# Substitutions in an antibody against a BON domain-containing protein

The starting design is an antibody Fv, a heavy and a light variable domain, set against a BON domain-containing protein from unclassified Elusimicrobiota. All structures and effects here are computed, by predicting each complex and assessing its interface, and none is measured.

Target sequence: MVDFSRKMDWQINNNVKVELVKRWINVQKLSISSIKGNVEIKGEIEFTGKLAQDKDRTAILNFLKMTDLALRGISNVRSVKWNITGWQRVGNRWIQTTEGQKKEAQQKETVKEQEHGGE

Starting design: VH: QVQLQQSGAELVKPGASVKLSCTPSGFTVTDRYIQWVKQRPEQGLEWIGRIDADNGETKYDPKFQGKATITADTSSNTAYLQLSSLTSEDTAVYYCASGYKTEPLRGLLEYWGQGTTVTVSS VL: DIEMTQSPSSLGVSVGEKVTMSCKSSQNLFYKNANENLLAWYQQKPGQSPKLLIYWSAFQESGVPDRFTGTGSGTDFTLTISSVKAEDLAVYYCQQAFSTPVTFGAGTKLELK

In silico complex, binder last:
């Protein structure tokens, strides 16, 4: 009884992880778990490929929406819950959190200081 | 349905060249790497190289440098393997295979063509 | 180049038996960015092209029967067939996907008694 449920959740976990990697997400700082088909993704999401280069907030929000839909389409997935730094799902929409906005502002300030060369 | 359709068998003479084709269906040739694998009769598998058809970038096993040339034509949705200066050691089945470009998956050969037999005989 | 060593070279079994086969790499295949070992297993039946069975050492490709499982990490990997069927007659290759050139083991030939 326990072994079948755990095997299904391991397969779900694997399929979720692979789907994220196929979509150019670095999963190193993510924790993915599934309990009876209820998936939770925690940690820091890092994009690779074009999204990492462009860093367009609107493109990232749409990408997260499409990724969430793809995960919900995986066999035996009942729900997907995200607890990731800087981004939050609200209903069928995505927003950048206050922490994500602060982190982005800090990154822009660092680049600005580097361009001035110290003085 | 994903498939990789390869060109037909080739019977060629030593010293000649041959150009093999691989046409995906179910995805465009720019969506994934197209990779090539050699299998000599009753032998194992040897990776030849791969192409990113989106930018033309290739990578080869050094053993095939100068022997193999991998190209792609996006207008015909086809990748090619050209083999030059053929010898009896080039007698083999040549497979094309596809995989994702993202680093953790890029060496993985998820889908394979049916193979093209090249026979080099005098 | 990463050398892949498979054993045994051939293996005779009866339908319903459990089969294990070994693959060893000359270098560690653990890839930190995915937290996975980049090791794949392929099945090649007589007269057919190879078919992906297992990737990242233990992940089943879609459509692969549950009787095929991969285990192992680092440099030591195992493919297990829990209950062999007649259709499993094939050569099984391991492959490292960690660095180029990607390399394959010499194969383990599974034969039915």
């Amino acid at each position: 009884m326990v072994d079948f449920s755990r095997k299904m959740d391991w397969q779900i976990n694997n399929n979720v992880k692979v789907e994220l990697v196929k979509r150019w997400i670095n999963v190193q700082k993510l924790s993915i778990s599934s309990i009876k088909g209820n998936v939770e993704i925690k940690g820091e999401i890092e994009f690779t490929g074009k999204l990492a280069q462009d860093k367009d907030r609107t493109a990232i929000l749409n990408f997260l929406k499409m990724t969430d839909l793809a995960l919900r389409g995986i066999s035996n997935v009942r729900s997907v819950k995200w607890n990731i730094t800087g981004w939050q799902r609200v209903g069928n929409r995505w927003i950048q959190t206050t922490e994500g906005q602060k982190k982005e502002a800090q990154q822009k300030e660092t680049v600005k200081e580097q361009e001035h060369g110290g003085e | 349905q994903v498939q990789l359709q390869q060109s037909g068998a080739e019977l060629v003479k030593p010293g000649a060249s041959v150009k093999l084709s691989c046409t995906p269906s179910g995805f465009t040739v720019t969506d994934r790497y197209i990779q090539w694998v050699k299998q000599r009769p009753e032998q194992g598998l040897e990776w030849i190289g791969r192409i990113d058809a989106d930018n033309g970038e290739t990578k080869y096993d050094p053993k095939f440098q100068g022997k193999a040339t991998i190209t792609a034509d996006t207008s015909s949705n086809t990748a090619y393997l050209q083999l030059s200066s053929l010898t009896s050691e080039d007698t083999a089945v040549y497979y094309c295979a596809s995989g994702y470009k993202t680093e953790p998956l890029r060496g993985l050969l998820e889908y394979w063509g049916q193979g093209t037999t090249v026979t080099v005989s005098s | 180049d990463i050398e892949m060593t498979q054993s045994p070279s051939s293996l005779g079994v009866s339908v319903g038996e459990k089969v294990t086969m070994s693959c060893k790499s000359s270098q560690n295949l653990f890839y930190k960015n995915a937290n996975e070992n980049l090791l794949a297993w392929y099945q090649q039946k007589p007269g057919q092209s190879p078919k992906l069975l297992i990737y990242w050492s233990a992940f089943q490709e879609s459509g692969v029967p549950d009787r095929f499982t991969g285990t192992g990490s680092g440099t030591d990997f195992t493919l297990t067939i829990s209950s062999v069927k007649a259709e499993d007659l094939a050569v099984y290759y391991c492959q490292q996907a960690f660095s180029t050139p990607v390399t394959f083991g010499a194969g383990t030939k599974l034969e039915l008694k």

Numbering runs sequentially along each chain. Binder residues are called heavy or light, and all others are the target's.

The Fv sits along a target helix and the loop that follows. In CDR-H3, heavy Tyr100, Lys101, Thr102, Pro104 and Leu105 cover Val21, Lys22 and Trp24. Light Tyr55, Trp56 and Phe59 lie along Asn14, Lys17, Val18 and Val21. CDR-L1 hydrogen-bonds to Lys17 and Gln28, while light Glu36 and Asp66 form salt bridges with Lys17 and Lys7, respectively.

Each mutant is compared with its parent, the best design so far.

## Heavy Leu105→Ile, light Ala34→Gln and light Trp56→Glu

Does this triple mutant bind the target more tightly than the parent?

Prediction: No, binding is far weaker. In the parent, heavy Leu105 rests on Val21 and Lys22, the light Ala34 backbone bonds to Lys17, and light Trp56 spans Lys17, Val18 and Val21. The mutant cannot be placed reliably. Trading a broad CDR-L2 ring for a charge beside two valines is a plausible cause, though the three effects cannot be separated.

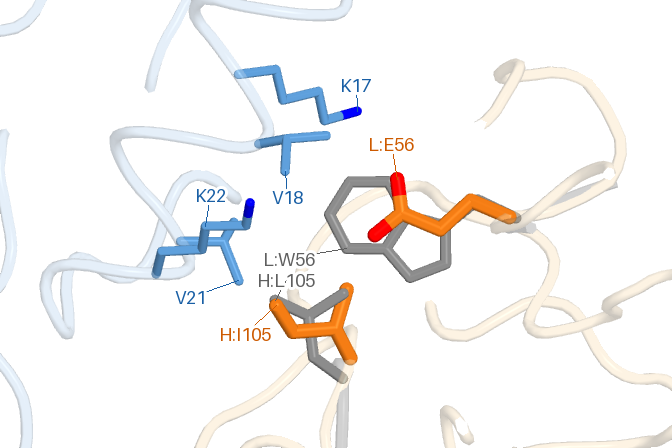
Light Trp56→Glu and heavy Leu105→Ile, laid onto the parent's pose by Lys17, Val18, Val21 and Lys22, with old side chains gray, new ones orange and target residues blue. Each close-up shows one of several predicted models, with close polar atoms joined by dashes; the text counts only contacts that most of the models share.

## Light Phe59→Leu

Could light Phe59→Leu cost the binder some of its grip?

Prediction: Yes, the grip loosens. This CDR-L2 phenylalanine lies against Asn14 and Val18. Leucine keeps Asn14 and picks up Trp10, but leaves Val18. Hydrophobicity alone seems insufficient, and the flat ring probably fits the helix better.

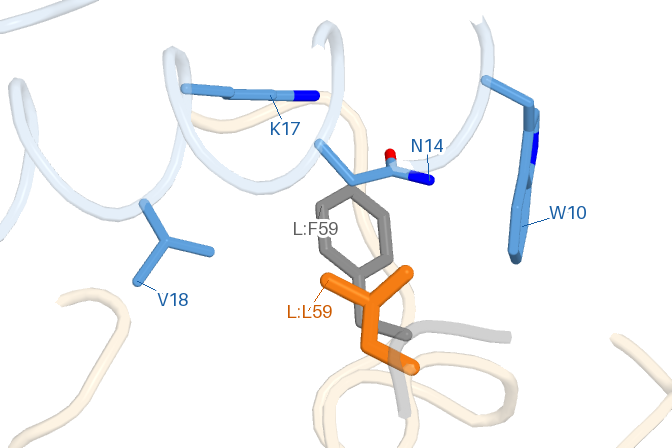
Light Phe59→Leu with Trp10, Asn14, Lys17 and Val18.

## Light Ala34→Gln

How would light Ala34→Gln alone change engagement with the target?

Prediction: It weakens engagement. Glutamine retains the backbone hydrogen bond to Lys17 and adds one to the Val27 backbone, so the contacts do not explain the loss. Perhaps immobilizing a long polar side chain and stripping away its water costs more than the bond repays.

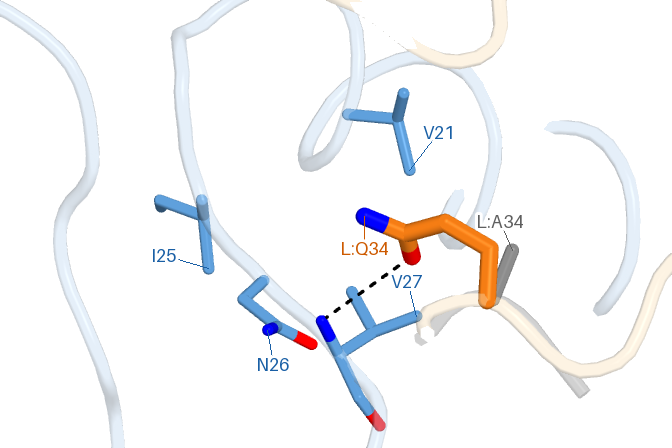
Light Ala34→Gln with Val21, Ile25, Asn26 and Val27.

## Light Tyr55→Asn

After light Tyr55→Asn, does the binder bind more or less avidly?

Prediction: Less avidly, it seems. This framework tyrosine packs against Val18, which the shorter asparagine only grazes. A hydrophobic spot on the helix probably loses its cover.

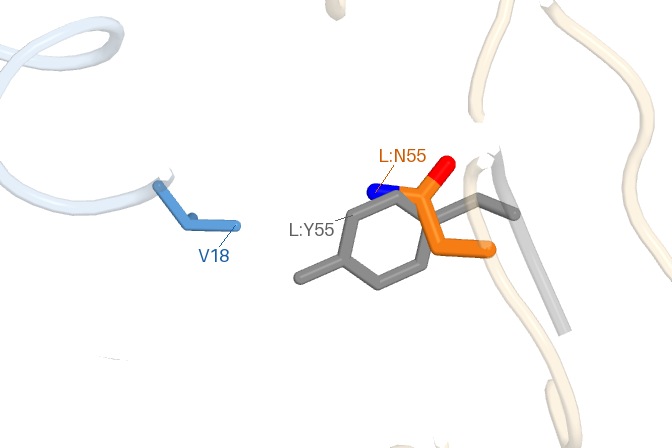
Light Tyr55→Asn with Val18.

## Heavy Leu105→Phe, heavy Glu110→Asn and light Asn33→Asp

Where do these substitutions put the mutant relative to the parent?

Prediction: Far behind. Heavy Phe105 still meets Val21 and Lys22, but heavy Asn110 drops glutamate's faint contact with Lys22. Light Asp33 keeps the Gln28 backbone bond and adds bonds to Asn26 and Val27. Meanwhile, heavy Thr102 loses Val21 and light Trp56 loses Lys17. The gains on the loop apparently fail to offset the losses on the helix.

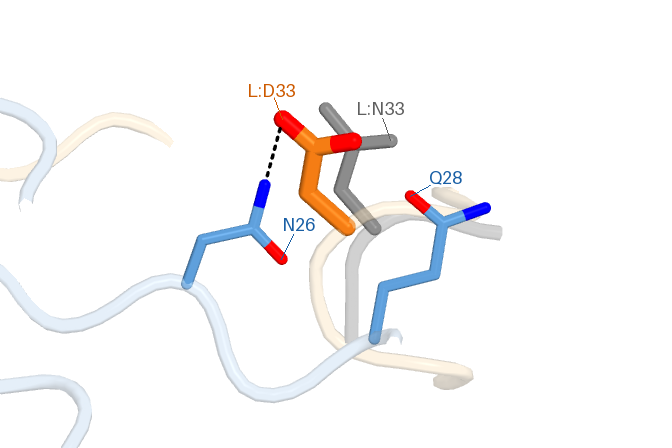
Light Asn33→Asp with Asn26 and Gln28.

## Light Ala34→Val

Does light Ala34→Val favor or disfavor binding?

Prediction: It favors binding. The backbone bond to Lys17 persists, and heavy Glu110 gains a salt bridge with Lys22. Light Asn33 loses its Gln28 backbone bond, and light Glu36 its packing against Lys17. These mixed shifts give no clear cause, but a compact hydrophobic group may suit a spot near Val21 and Val27 better than glutamine does. This mutant becomes the parent.

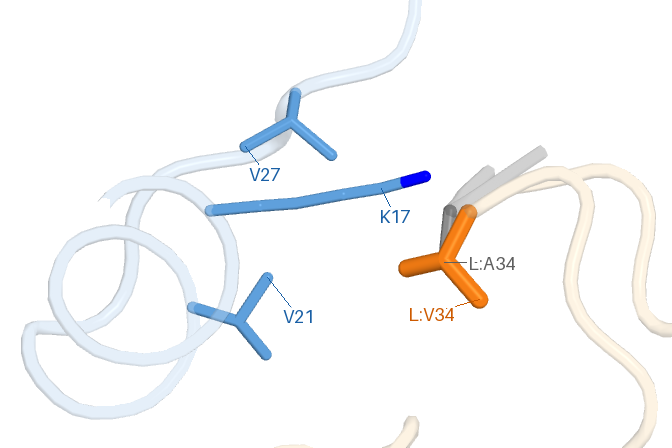
Light Ala34→Val with Lys17, Val21 and Val27.

## Heavy Tyr100→Phe, light Asn33→Phe and light Tyr55→Glu

With these substitutions, does the mutant bind more tightly than the parent?

Prediction: No, binding is weaker. Heavy Phe100 stays on Lys22 and light Glu55 on Val18. Light Phe33 packs against Gln28, which asparagine only brushes in the parent, and light Phe59 gains Lys17. The contacts show no obvious loss, although a carboxylate may be a poor neighbor for Val18.

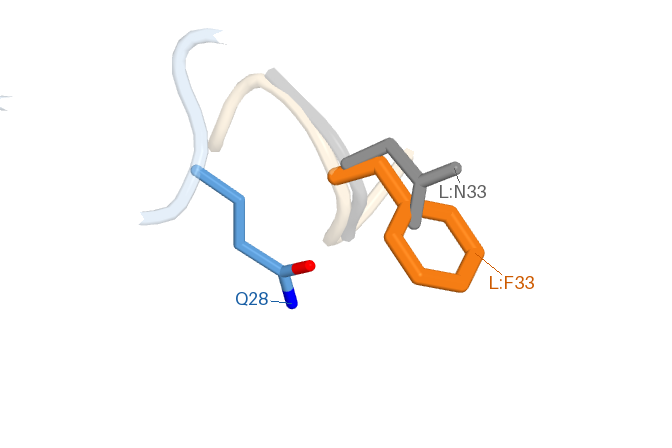
Light Asn33→Phe with Gln28.

## Heavy Thr102→His, light Tyr55→Lys and light Phe59→Thr

Could this combination cost the binder some of its grip?

Prediction: Yes, the grip loosens greatly. No dependable pose emerges. In the parent, heavy Thr102 bonds to the Val21 backbone and nestles against Val21 and Trp24, while both light-chain rings cover Val18. Removing those rings together could explain the result, though the bulkier histidine may contribute.

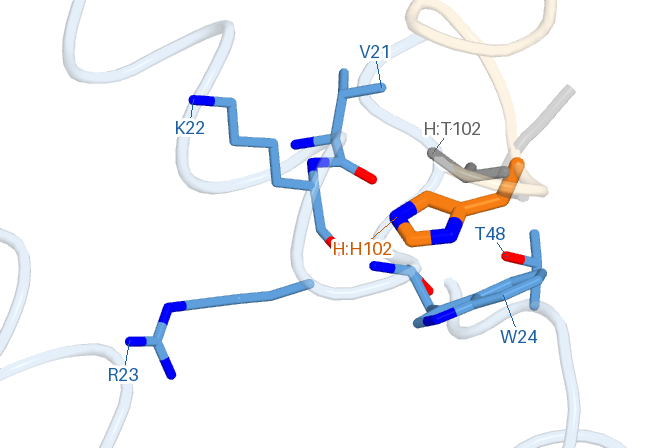
Heavy Thr102→His, laid onto the parent's pose by Val21, Lys22, Arg23, Trp24 and Thr48.

## Heavy Thr102→Pro, heavy Glu103→Pro and light Ala58→Ser

How would these substitutions change engagement with the target?

Prediction: They strengthen engagement. Heavy Pro102 gives up threonine's hydrogen bond but packs against Lys22 as well as Val21 and Trp24. Heavy Pro103 grazes Trp24, where glutamate has no lasting contact, and light position 58 stays clear of the target. The heavy Glu110 salt bridge disappears. Prolines may stiffen CDR-H3 in a useful shape, but no substitution can be credited alone. All three pass into the new parent.

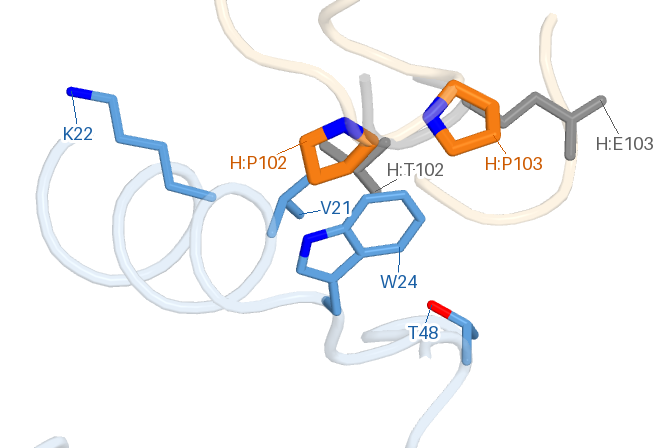
Heavy Thr102→Pro and Glu103→Pro with Val21, Lys22, Trp24 and Thr48.

## Heavy Tyr100→His, light Lys32→Ser and light Asn33→Met

Does this mutant bind more or less avidly?

Prediction: Apparently neither; binding looks about the same. Heavy His100 still offers Lys22 a ring, and light Ser32, like lysine, only skims Gln28. Light Met33 keeps the Gln28 backbone bond, which has returned in the current parent. A bond between backbones can plausibly survive a change of side chain. The parent stays.

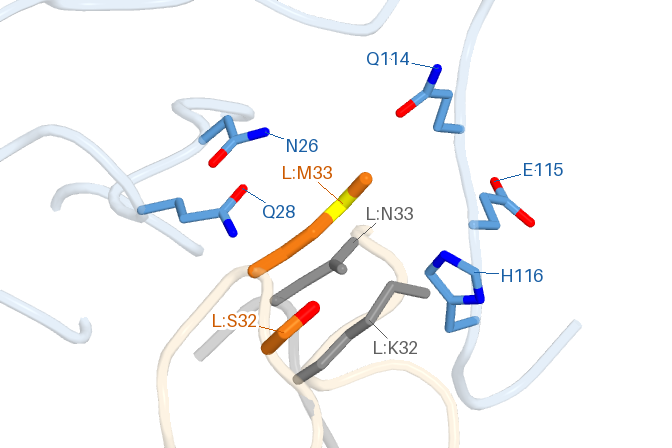
Light Asn33→Met and Lys32→Ser with Asn26, Gln28, Gln114, Glu115 and His116.

## Heavy Tyr100→Gln, heavy Arg106→Tyr and light Phe59→Thr

Where does this combination stand relative to the parent?

Prediction: Far behind. Heavy Gln100 holds Lys22, while heavy Tyr106 swaps a faint contact with Trp24 for faint ones with Gly118 and Glu119. Light Thr59 leaves Val18 and scarcely reaches Asn14. Heavy Pro102 comes off Val21 and light Asp66 no longer packs against Lys7, although light Asn33 gains Asn26 and Val27. Again, reduced cover of the helix is a likely cause.

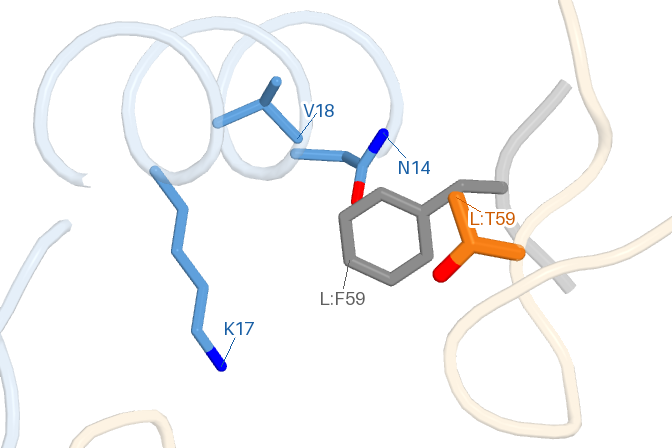
Light Phe59→Thr with Asn14, Lys17 and Val18.

## Heavy Tyr100→Thr, heavy Pro104→Leu and light Asn33→His

Do these substitutions favor or disfavor binding?

Prediction: They strongly disfavor it. The parent uses these positions to contact Lys22, Val21 and Gln28, respectively, and the mutant has no trustworthy pose to compare. Losing a ring at heavy 100 and proline's constraint at heavy 104 might unsettle CDR-H3.

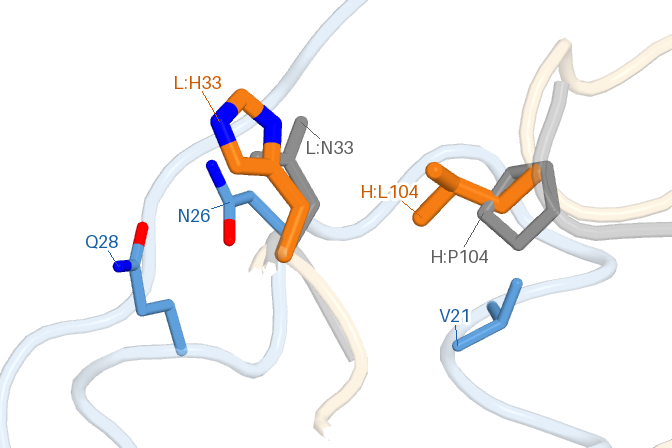
Light Asn33→His and heavy Pro104→Leu with Val21, Asn26 and Gln28.

## Heavy Asp54→Glu, light Asn33→Gln and light Glu61→Gln

Does this mutant bind more tightly than the parent?

Prediction: No, binding is essentially unchanged. In CDR-H2, heavy Glu54 forms a salt bridge with Lys50, where aspartate has no stable contact. Light Gln33 keeps the Gln28 bond and adds packing on Asn26, heavy Tyr100 gains a hydrogen bond to Lys22, and light position 61 remains uninvolved. Such polar contacts may gain little over contact with water. The parent stays.

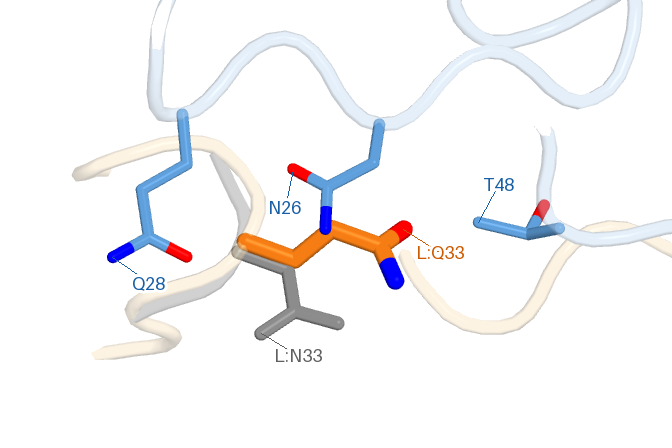
Light Asn33→Gln with Asn26, Gln28 and Thr48.

## Light Phe59→Asp

Could light Phe59→Asp cost the binder some of its grip?

Prediction: Yes, a great deal of it. With this single substitution, the model no longer finds a convincing pose. A short, charged side chain presumably cannot replace the ring on Asn14 and Val18, even with Lys17 nearby.

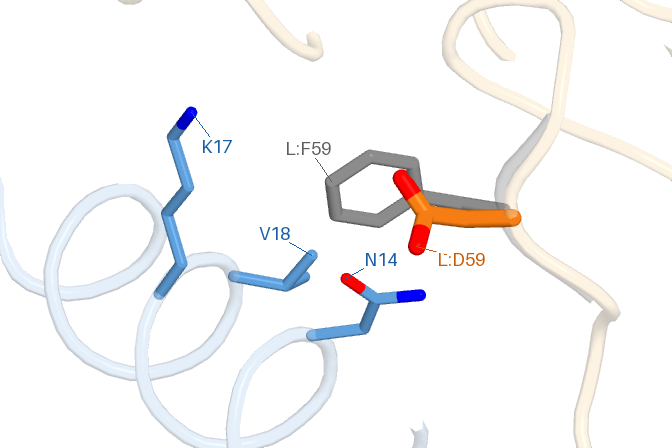
Light Phe59→Asp, laid onto the parent's pose by Asn14, Lys17 and Val18.

## What this target wants

The best design carries heavy Thr102→Pro and Glu103→Pro with light Ala34→Val and Ala58→Ser. It is predicted to bind better than the start, with a confidently modelled interface.

Final design: VH: QVQLQQSGAELVKPGASVKLSCTPSGFTVTDRYIQWVKQRPEQGLEWIGRIDADNGETKYDPKFQGKATITADTSSNTAYLQLSSLTSEDTAVYYCASGYKPPPLRGLLEYWGQGTTVTVSS VL: DIEMTQSPSSLGVSVGEKVTMSCKSSQNLFYKNVNENLLAWYQQKPGQSPKLLIYWSSFQESGVPDRFTGTGSGTDFTLTISSVKAEDLAVYYCQQAFSTPVTFGAGTKLELK

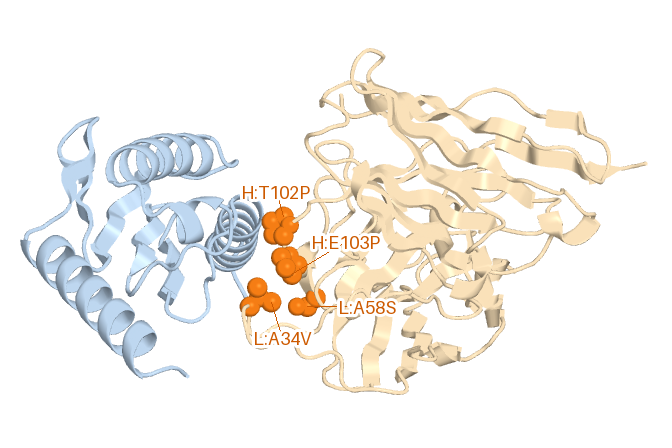
The final complex, with the target pale blue, the binder pale orange and side chains that differ from the start as orange spheres.

The predictions favor aromatic cover for the helix. Light Tyr55 and Phe59 have the clearest support, since every single substitution tried there fares worse. Light Trp56 also lies on Val18, but is changed only in combination.

Around Val21, Lys22 and Trp24, the favored CDR-H3 packs closely, with a ring at heavy 100, Lys101, prolines at 102 to 104 and Leu105. At light 34, the predictions prefer valine, which rests on Val27 in the final model. Light Glu36 and Asp66 supply negative charges for Lys17 and Lys7. Light 33 bonds through its backbone and appears to tolerate methionine or glutamine.

The predictions argue against small or charged replacements for the rings over Val18, against glutamine at light 34, and against pursuing extra hydrogen bonds on the loop at the expense of packing on the helix.